Nanobody mutations against the DNA repair protein RadC

The target is the DNA repair protein RadC from Eubacteriales; the sequence used may be one domain of it. The binder is a nanobody of 126 residues. All structures and binding effects described here are computed by models, not measured in the laboratory.

Target sequence: MEFTEIPVVRLKIIKEYDLKISDRNVYSADEAGPIFEDFIGGATLERLALLCIDSSNYAINVAILNIGNNKNVEVVPSEIFKIALLSNATSIIICHNHPSGLLEPSQYDIEVTKKIGRIGYLLGIKLIDSMIMGYNGEYFSMRNELKKAGEKNDSY

Starting nanobody: QVQLVESGGGLVQAGGSLRLSCAVSGRLLSEYVMGWFRQAPGKEREFVATINSVYDEILYADSVKGRFTISRDTAKNMVFLQMNSLKIEDTALYYCAVVYPMFTSNPRNPDEFDYWGQGTQVTVSS

Co-folded model of the target and the binder:
């Protein structure tokens, strides 16, 4: 009798190291900024980072999604949500750095934010914000910028 | 500055109807989640109905299903709430709210909405 095999598998997240942070409570970009600065701040290449957050607004983990690539890297939603789902996250924040230090989002950054938010909606995983790290701990918050744009519009 | 202005509230007898309107001004955005919430005196703000044009998703609180209808005029940047078969329990201050859909996963939760109107009073008498 001839047989062939398929593997029986189980998935888990493996810790690489601990990131030291002052406070695990994360409600917005304000709390996430220092975490991302410590994690990807000052990187010489564009990197995309993910922060996973539980239903108590408690940081679960961080992960780098793209490392060591010289070119603009396409964001792959399945990599983001694979980590978020395995972490049992109820919300996430994404952040990438601009090695130039410029904080203005590209059109691509805006489109990615919309795409990740839409997928998160379907999965029940809230995208709290999409951020850009610049120099010296400066950051851009997509959510805060959209609020400011609304506040500056003084029309009839 | 984004402003939301509700109108159409008032006093109505039980079993009657009202139509609430919410005008959104300051910024024309075709991809908002728009919704209605209400707050009775001494109570927390509660979900009534939301409309998300990105997914063609309309949600209603169980207490208003079949009686209330939310609709949207995207060209005029307006949202409406048609309230039929009104009950005394529907008495509340009714709020219009919006949020960008990319920043919410639960449009039933008022804490996920960024912009709010000042409200319009609906009072249902016996």
């Amino acid at each position: 009798m001839e047989f062939t095999e398929i593997p029986v598998v189980r998935l888990k997240i493996i810790k690489e190291y601990d990131l030291k942070i002052s406070d695990r409570n994360v409600y917005s970009a304000d709390e996430a900024g220092p975490i991302f600065e410590d994690f990807i701040g000052g990187a010489t290449l564009e990197r995309l980072a993910l922060l996973c957050i539980d239903s108590s607004n408690y940081a679960i983990n961080v992960a780098i999604l793209n490392i060591g690539n010289n070119k603009n890297v396409e964001v792959v939603p399945s990599e983001i949500f694979k980590i978020a789902l395995l972490s049992n996250a109820t919300s996430i924040i994404i952040c990438h750095n601009h090695p130039s230090g410029l904080l203005e989002p590209s059109q691509y950054d805006i489109e990615v934010t919309k795409k990740i938010g839409r997928i998160g909606y379907l999965l029940g995983i809230k995208l709290i914000d999409s951020m850009i790290m610049g120099y010296n701990g400066e950051y851009f918050s997509m959510r805060n910028e959209l609020k400011k744009a609304g506040e500056k519009n003084d029309s009839y | 500055q984004v402003q939301l202005v509700e109108s159409g509230g008032g006093l109505v007898q039980a079993g009657g109807s009202l139509r609430l309107s919410c005008a959104v001004s300051g910024r024309l955005l075709s991809e908002y989640v728009m919704g209605w919430f209400r707050q009775a005196p001494g109570k927390e703000r509660e979900f009534v109905a939301t409309i998300n044009s990105v997914y063609d998703e309309i949600l209603y609180a169980d207490s208003v299903k079949g009686r209330f209808t939310i609709s949207r005029d995207t060209a005029k940047n307006m949202v409406f709430l048609q309230m039929n078969s009104l009950k005394i329990e529907d008495t509340a201050l009714y709020y219009c709210a919006v949020v960008y859909p990319m920043f919410t996963s639960n449009p039933r939760n008022p804490d996920e909405f960024d912009y709010w109107g000042q409200g319009t009073q609906v009072t249902v008498s016996s």

Residues are numbered sequentially along each chain shown, so nanobody numbers may differ from standard antibody schemes. The target's site combines one helical stretch, from T113 to L122, with another, from M142 to K152. Between them lie a loop, G124 to I128, and a short strand with D129 and S130. It is a mixed surface: L127, I128, M142 and L146 are greasy, Y121 offers an aromatic ring, and K114, R118, K126, R143 and K147 carry positive charge. In the starting model, the nanobody's CDR3 supplies most of the contacts, CDR2 meets the target's R118 and Y121, and the first two framework residues run along the target's G150. Each mutant below is compared with the incumbent, the best design so far.

1. Problem: The first mutant carries T104I in CDR3, exchanging a small polar side chain for a greasy, branched one. Does computed binding change? Solution: It stays level, and the starting design remains the incumbent. T104 only grazes the target's Y121 and K126, and I104 only grazes Y121. Elsewhere, the binder's V2 loses its packing against the target's G150. The new greasy surface probably counts for little because it finds no firm partner.

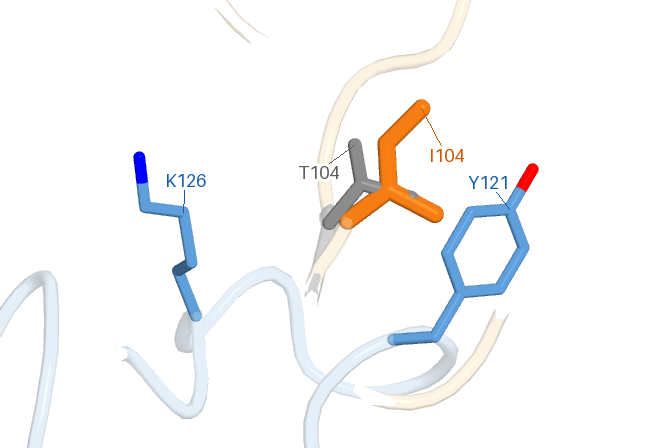
Close-up of T104I, with the old side chain gray, the new one orange, and the target's Y121 and K126 blue. Each close-up shows one of several predicted models, with close polar atoms joined by dashes; the text follows the consensus of the predictions, so the two can differ.

2. Problem: G26L, in CDR1, puts a large greasy side chain where there was none. How does the mutant compare? Solution: By the model, it is neither more nor less likely to bind, so the incumbent stands. G26 has only a slight touch on the target's N153, while L26 packs against the target's G150. At the same time, the binder's E57 loses its packing on the target's Y121. The gain and the loss may offset each other.

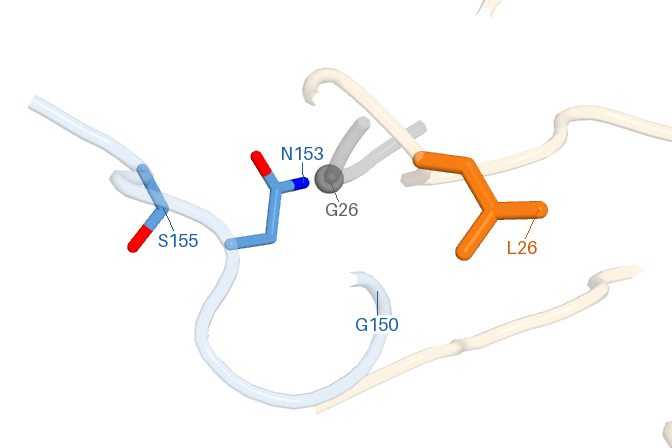
Close-up of G26L, showing the old and new side chains near the target's G150, N153 and S155.

3. Problem: Y55F, in CDR2, removes a hydroxyl group and keeps the aromatic ring. What follows? Solution: Computed binding goes up, and the mutant becomes the incumbent. The side chain of Y55 hydrogen-bonds to the backbone of the target's R118 and packs on R118 and Y121. F55 gives up that bond, keeps both packing contacts and adds the target's L122. The binder's T104 also comes to pack on Y121. A likely reason is that a purely greasy ring suits the neighborhood of L122 better.

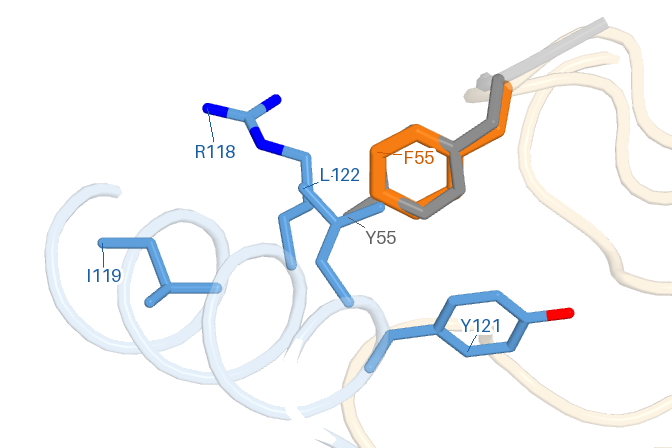
Close-up of Y55F, showing the old and new side chains beside the target's R118, I119, Y121 and L122.

4. Problem: F103W, in CDR3, replaces one aromatic side chain with a larger one. Is the change felt? Solution: Yes, the model gives a predicted gain, and W103 is carried forward with F55. F103 already packs on the target's T113, L127, I128, D129, M142, R143 and L146, and W103 touches the same seven. The binder's D114 loses its packing on the target's K147. Since the partners at 103 do not change, the gain may come from the larger aromatic surface laid against them.

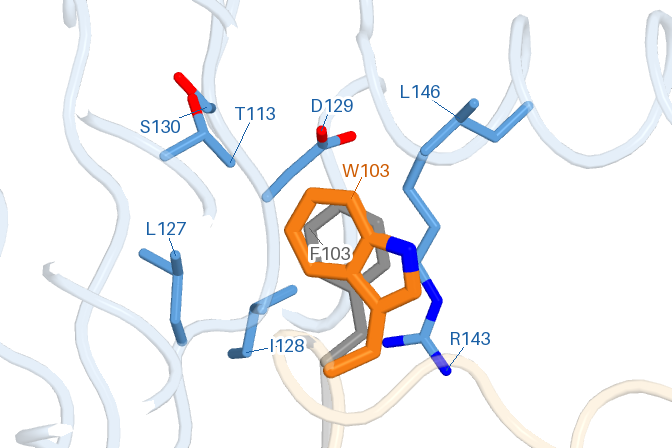
Close-up of F103W, showing the old and new side chains among the target's T113, L127, I128, D129, S130, R143 and L146.

5. Problem: L28Q, in CDR1, turns a greasy side chain into a polar one of similar size. Does it matter to the target? Solution: The mutant is predicted to bind more weakly, and the incumbent is kept. Neither L28 nor Q28 holds a steady contact with the target, so the contacts do not explain the loss. An effect within the nanobody itself is possible, but nothing here shows it.

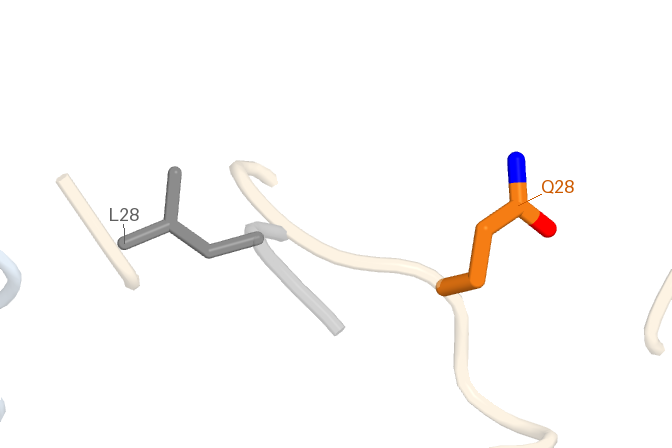
Close-up of L28Q, with the old binder laid onto the new pose and no target residue close enough to be drawn.

6. Problem: Y115N, in CDR3, exchanges a long aromatic side chain for a short polar one. What does the model make of it? Solution: It computes a loss, and the incumbent stays. The side chain of Y115 hydrogen-bonds to the backbone of the target's L146, whereas N115 has no steady contact. The backbone hydrogen bond between the binder's V2 and the target's G150 disappears too. N115 is polar but shorter, so it may simply fail to reach.

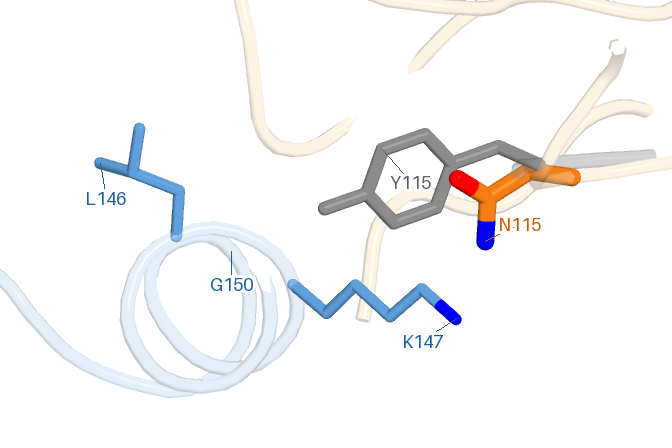
Close-up of Y115N, showing the old and new side chains near the target's L146, K147 and G150.

7. Problem: P101T, in CDR3, replaces a rigid ring with a small side chain bearing a hydroxyl. Which is preferred? Solution: The mutant is predicted to bind more tightly and becomes the incumbent, now with F55, W103 and T101. P101 makes only a glancing contact with the target's G117, while T101 packs on the target's Y121. That added contact with an aromatic residue is the plainest candidate for the gain.

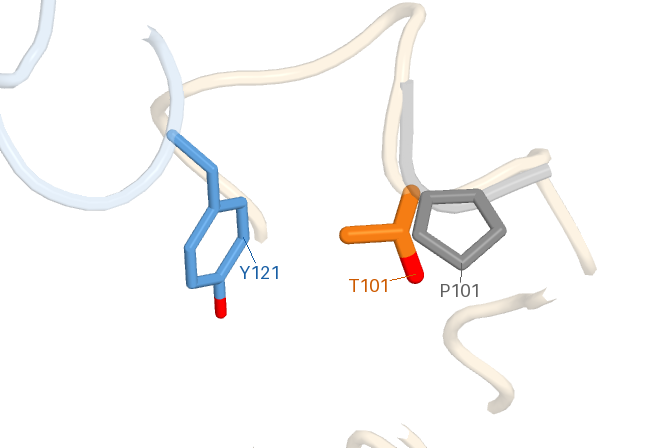
Close-up of P101T, showing the old and new side chains beside the target's Y121.

8. Problem: E112Q, in CDR3, removes a negative charge with almost no change in size. Does the charge count? Solution: Hardly, by the model: computed binding holds steady and the incumbent remains. E112 packs on the target's K126 and forms a salt bridge with it. Q112 keeps the packing without the salt bridge, and the binder's Y100 loses its packing on the target's L146. The retained packing may be enough here.

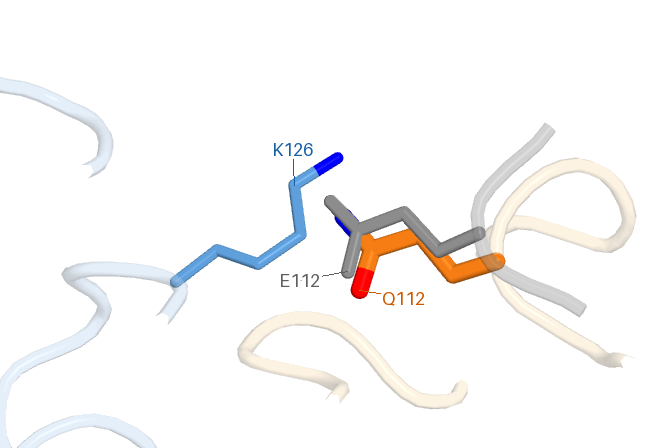
Close-up of E112Q, showing the old and new side chains beside the target's K126.

9. Problem: E31Y, in CDR1, trades a negative charge for an uncharged aromatic ring. Can the ring stand in? Solution: The model answers with a large predicted loss, and the incumbent holds. E31 forms a salt bridge with the target's R118. For the mutant, the model settles on no reliable placement, so there are no new contacts to interpret. The lost charge pairing is a reasonable suspect, since tyrosine cannot replace it.

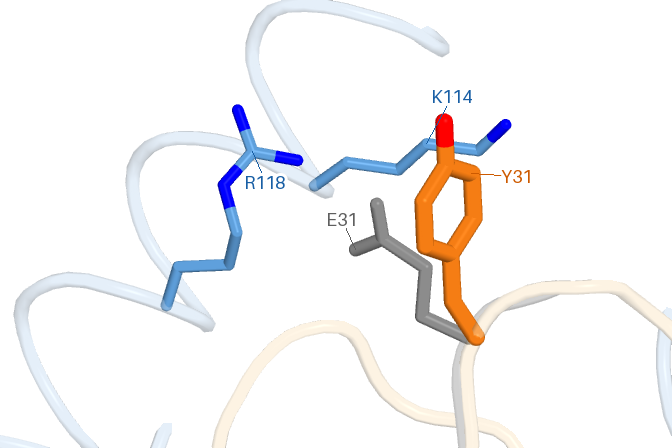
Close-up of E31Y, with the variant laid onto the earlier design's pose beside the target's K114 and R118.

10. Problem: W103F returns position 103 to its original phenylalanine, now with T101 present. Is tryptophan still worth having? Solution: The mutant is less likely to bind, by the model, so W103 stays. W103 packs on the target's T113, L127, I128, D129, M142 and R143. F103 keeps T113, I128, M142 and R143, gains L146, and loses L127 and D129. The smaller ring probably covers less of this surface, in line with the earlier exchange in the other direction.

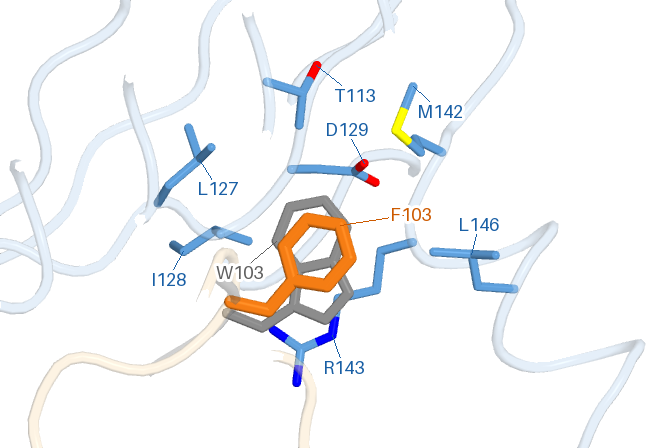
Close-up of W103F, showing the old and new side chains among the target's T113, L127, I128, D129, M142, R143 and L146.

11. Problem: Y115E, in CDR3, replaces an aromatic ring with a negatively charged chain. How does this mutant fare? Solution: It comes out about even with the incumbent, which stays. In this incumbent, Y115 only skims the target's L146, K147 and G150, and E115 keeps a light touch on K147 alone. The binder's Q1 gains a backbone hydrogen bond with K147. A side chain long enough to stay near the positively charged K147 may be sufficient.

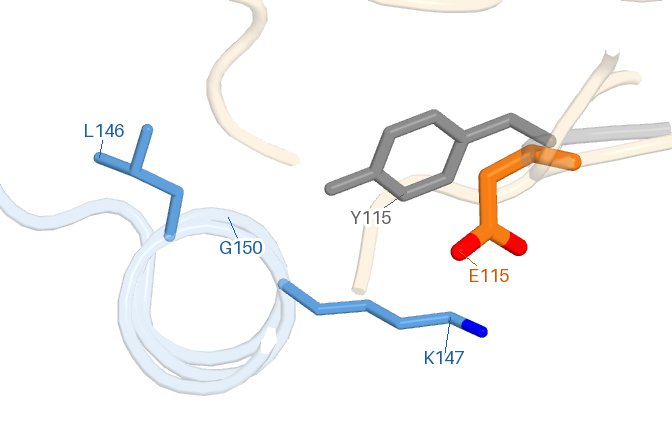
Close-up of Y115E, showing the old and new side chains near the target's L146, K147 and G150.

12. Problem: S105W, in CDR3, replaces a very small polar side chain with the largest aromatic one. Does added surface help? Solution: Computed binding goes down sharply, and the incumbent stays. S105 packs on the target's G124, I125 and K126, and its side chain hydrogen-bonds to the backbone of K126. W105 keeps the packing and adds Y121, but loses that bond; the binder's Q1 also packs on the target's K152. More contact is clearly not enough, and the bulk may fit poorly here.

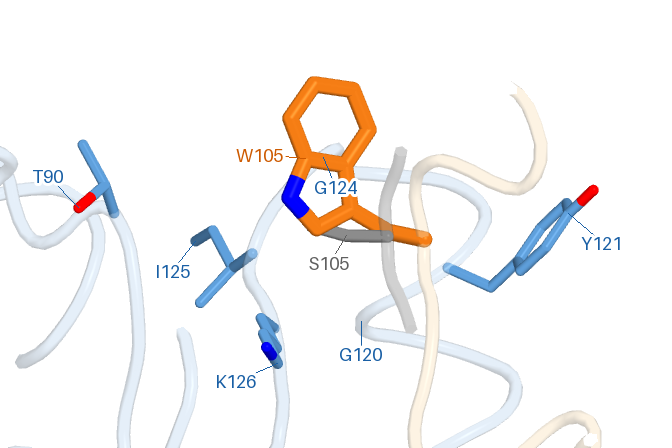
Close-up of S105W, showing the old and new side chains near the target's T90, G120, Y121, G124, I125 and K126.

13. Problem: N109D, in CDR3, adds a negative charge at nearly constant size. Does the positively charged site respond? Solution: No real difference is predicted, and the incumbent is unchanged. Neither N109 nor D109 has a steady contact with the target. A charge that meets no partner would be expected to do little.

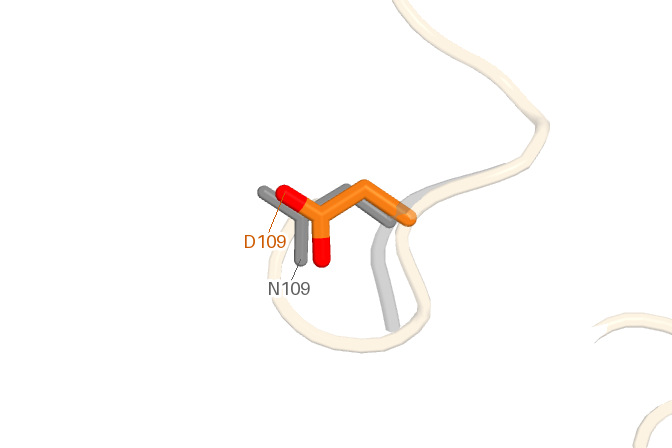
Close-up of N109D, showing the old and new side chains, with no target residue close enough to be drawn.

14. Problem: Y115A cuts the side chain at 115 down to a stub. Can the position do without it? Solution: A severe loss is predicted, and the incumbent holds. Y115 touches the target's L146, K147 and G150 only lightly, and the mutant yields no placement the model trusts. Such light contacts do not account for the size of the drop. Still, the shortest side chain tried here fares worst, which hints that length matters.

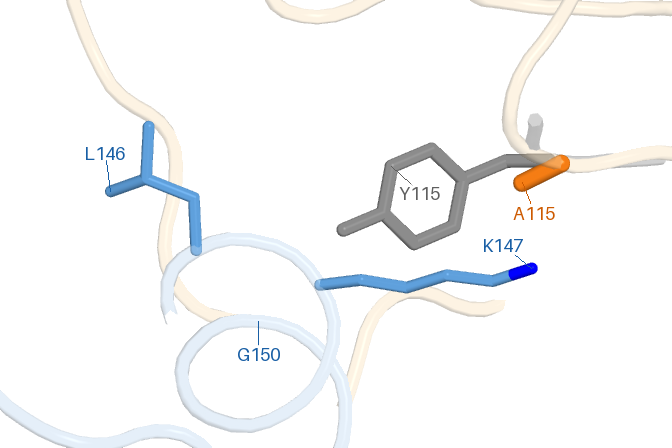
Close-up of Y115A, with the variant laid onto the earlier design's pose near the target's L146, K147 and G150.

15. Problem: N52Y, in CDR2, replaces a compact polar side chain with a large aromatic one. Is stacking a fair exchange? Solution: The mutant is predicted to bind far more weakly, leaving the incumbent in place. N52 hydrogen-bonds to the target's Y121, while Y52 packs on it instead. Around it, the binder's E57 loses its packing on Y121, Y100 loses L146, and M102 shifts from the target's T113 to L146. The larger ring probably disturbs its neighbors.

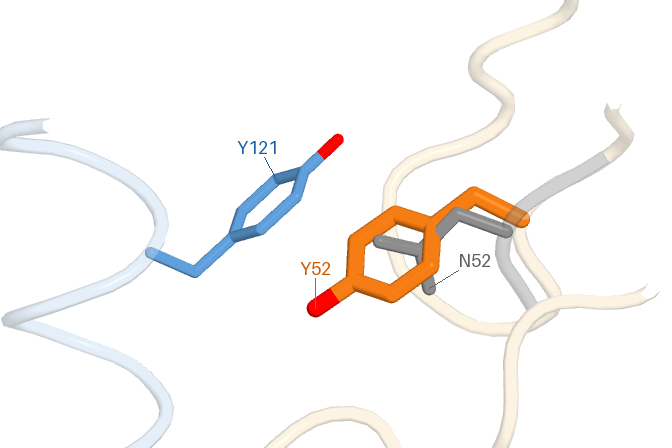
Close-up of N52Y, showing the old and new side chains beside the target's Y121.

16. Problem: W103Q replaces the broad aromatic side chain in CDR3 with a polar, uncharged one. Can polarity serve here? Solution: The model predicts a steep loss, and the incumbent is retained. W103 packs on the target's T113, L127, I128, D129, M142 and R143, whereas the mutant gives no dependable pose. Glutamine offers no aromatic surface to this largely greasy patch, which likely explains much of the drop.

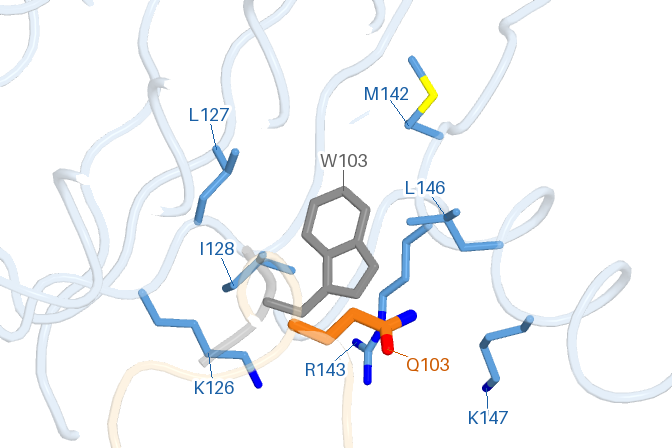
Close-up of W103Q, showing the old and new side chains near the target's K126, L127, I128, M142, R143, L146 and K147.

The best design is therefore the starting nanobody with Y55F+F103W+P101T. It is predicted to bind far more tightly than the start, and the model is confident of its interface.

Final nanobody: QVQLVESGGGLVQAGGSLRLSCAVSGRLLSEYVMGWFRQAPGKEREFVATINSVFDEILYADSVKGRFTISRDTAKNMVFLQMNSLKIEDTALYYCAVVYTMWTSNPRNPDEFDYWGQGTQVTVSS

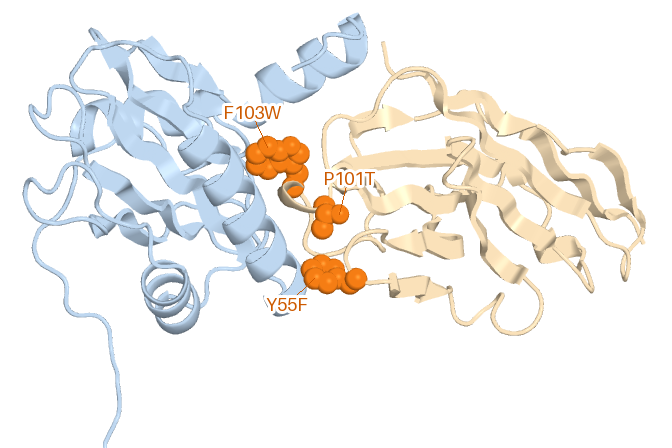
The whole final complex, with the target pale blue, the binder pale orange, and the side chains that differ from the start shown as orange spheres.

What does this target want from a binder? The predictions favor a broad aromatic side chain at binder position 103, set against the target's T113, L127, I128, M142 and R143: tryptophan beats phenylalanine in both directions, and glutamine does badly. At 55 they favor a greasy ring beside the target's R118, Y121 and L122, and at 101 a small threonine that packs on Y121, though each rests on a single comparison. Positions 52 and 105 appear to need small or compact polar side chains that can hydrogen-bond, to the target's Y121 and to the backbone of its K126; large aromatics there are best avoided. At 31, a negative charge facing the target's R118 is favored over tyrosine. Charge is not decisive everywhere, since glutamine serves about as well as glutamate at 112. At 115, tyrosine and glutamate come out even, while asparagine and alanine lose, so a longer side chain seems safer. Leucine is also best kept at 28, although the contacts do not say why.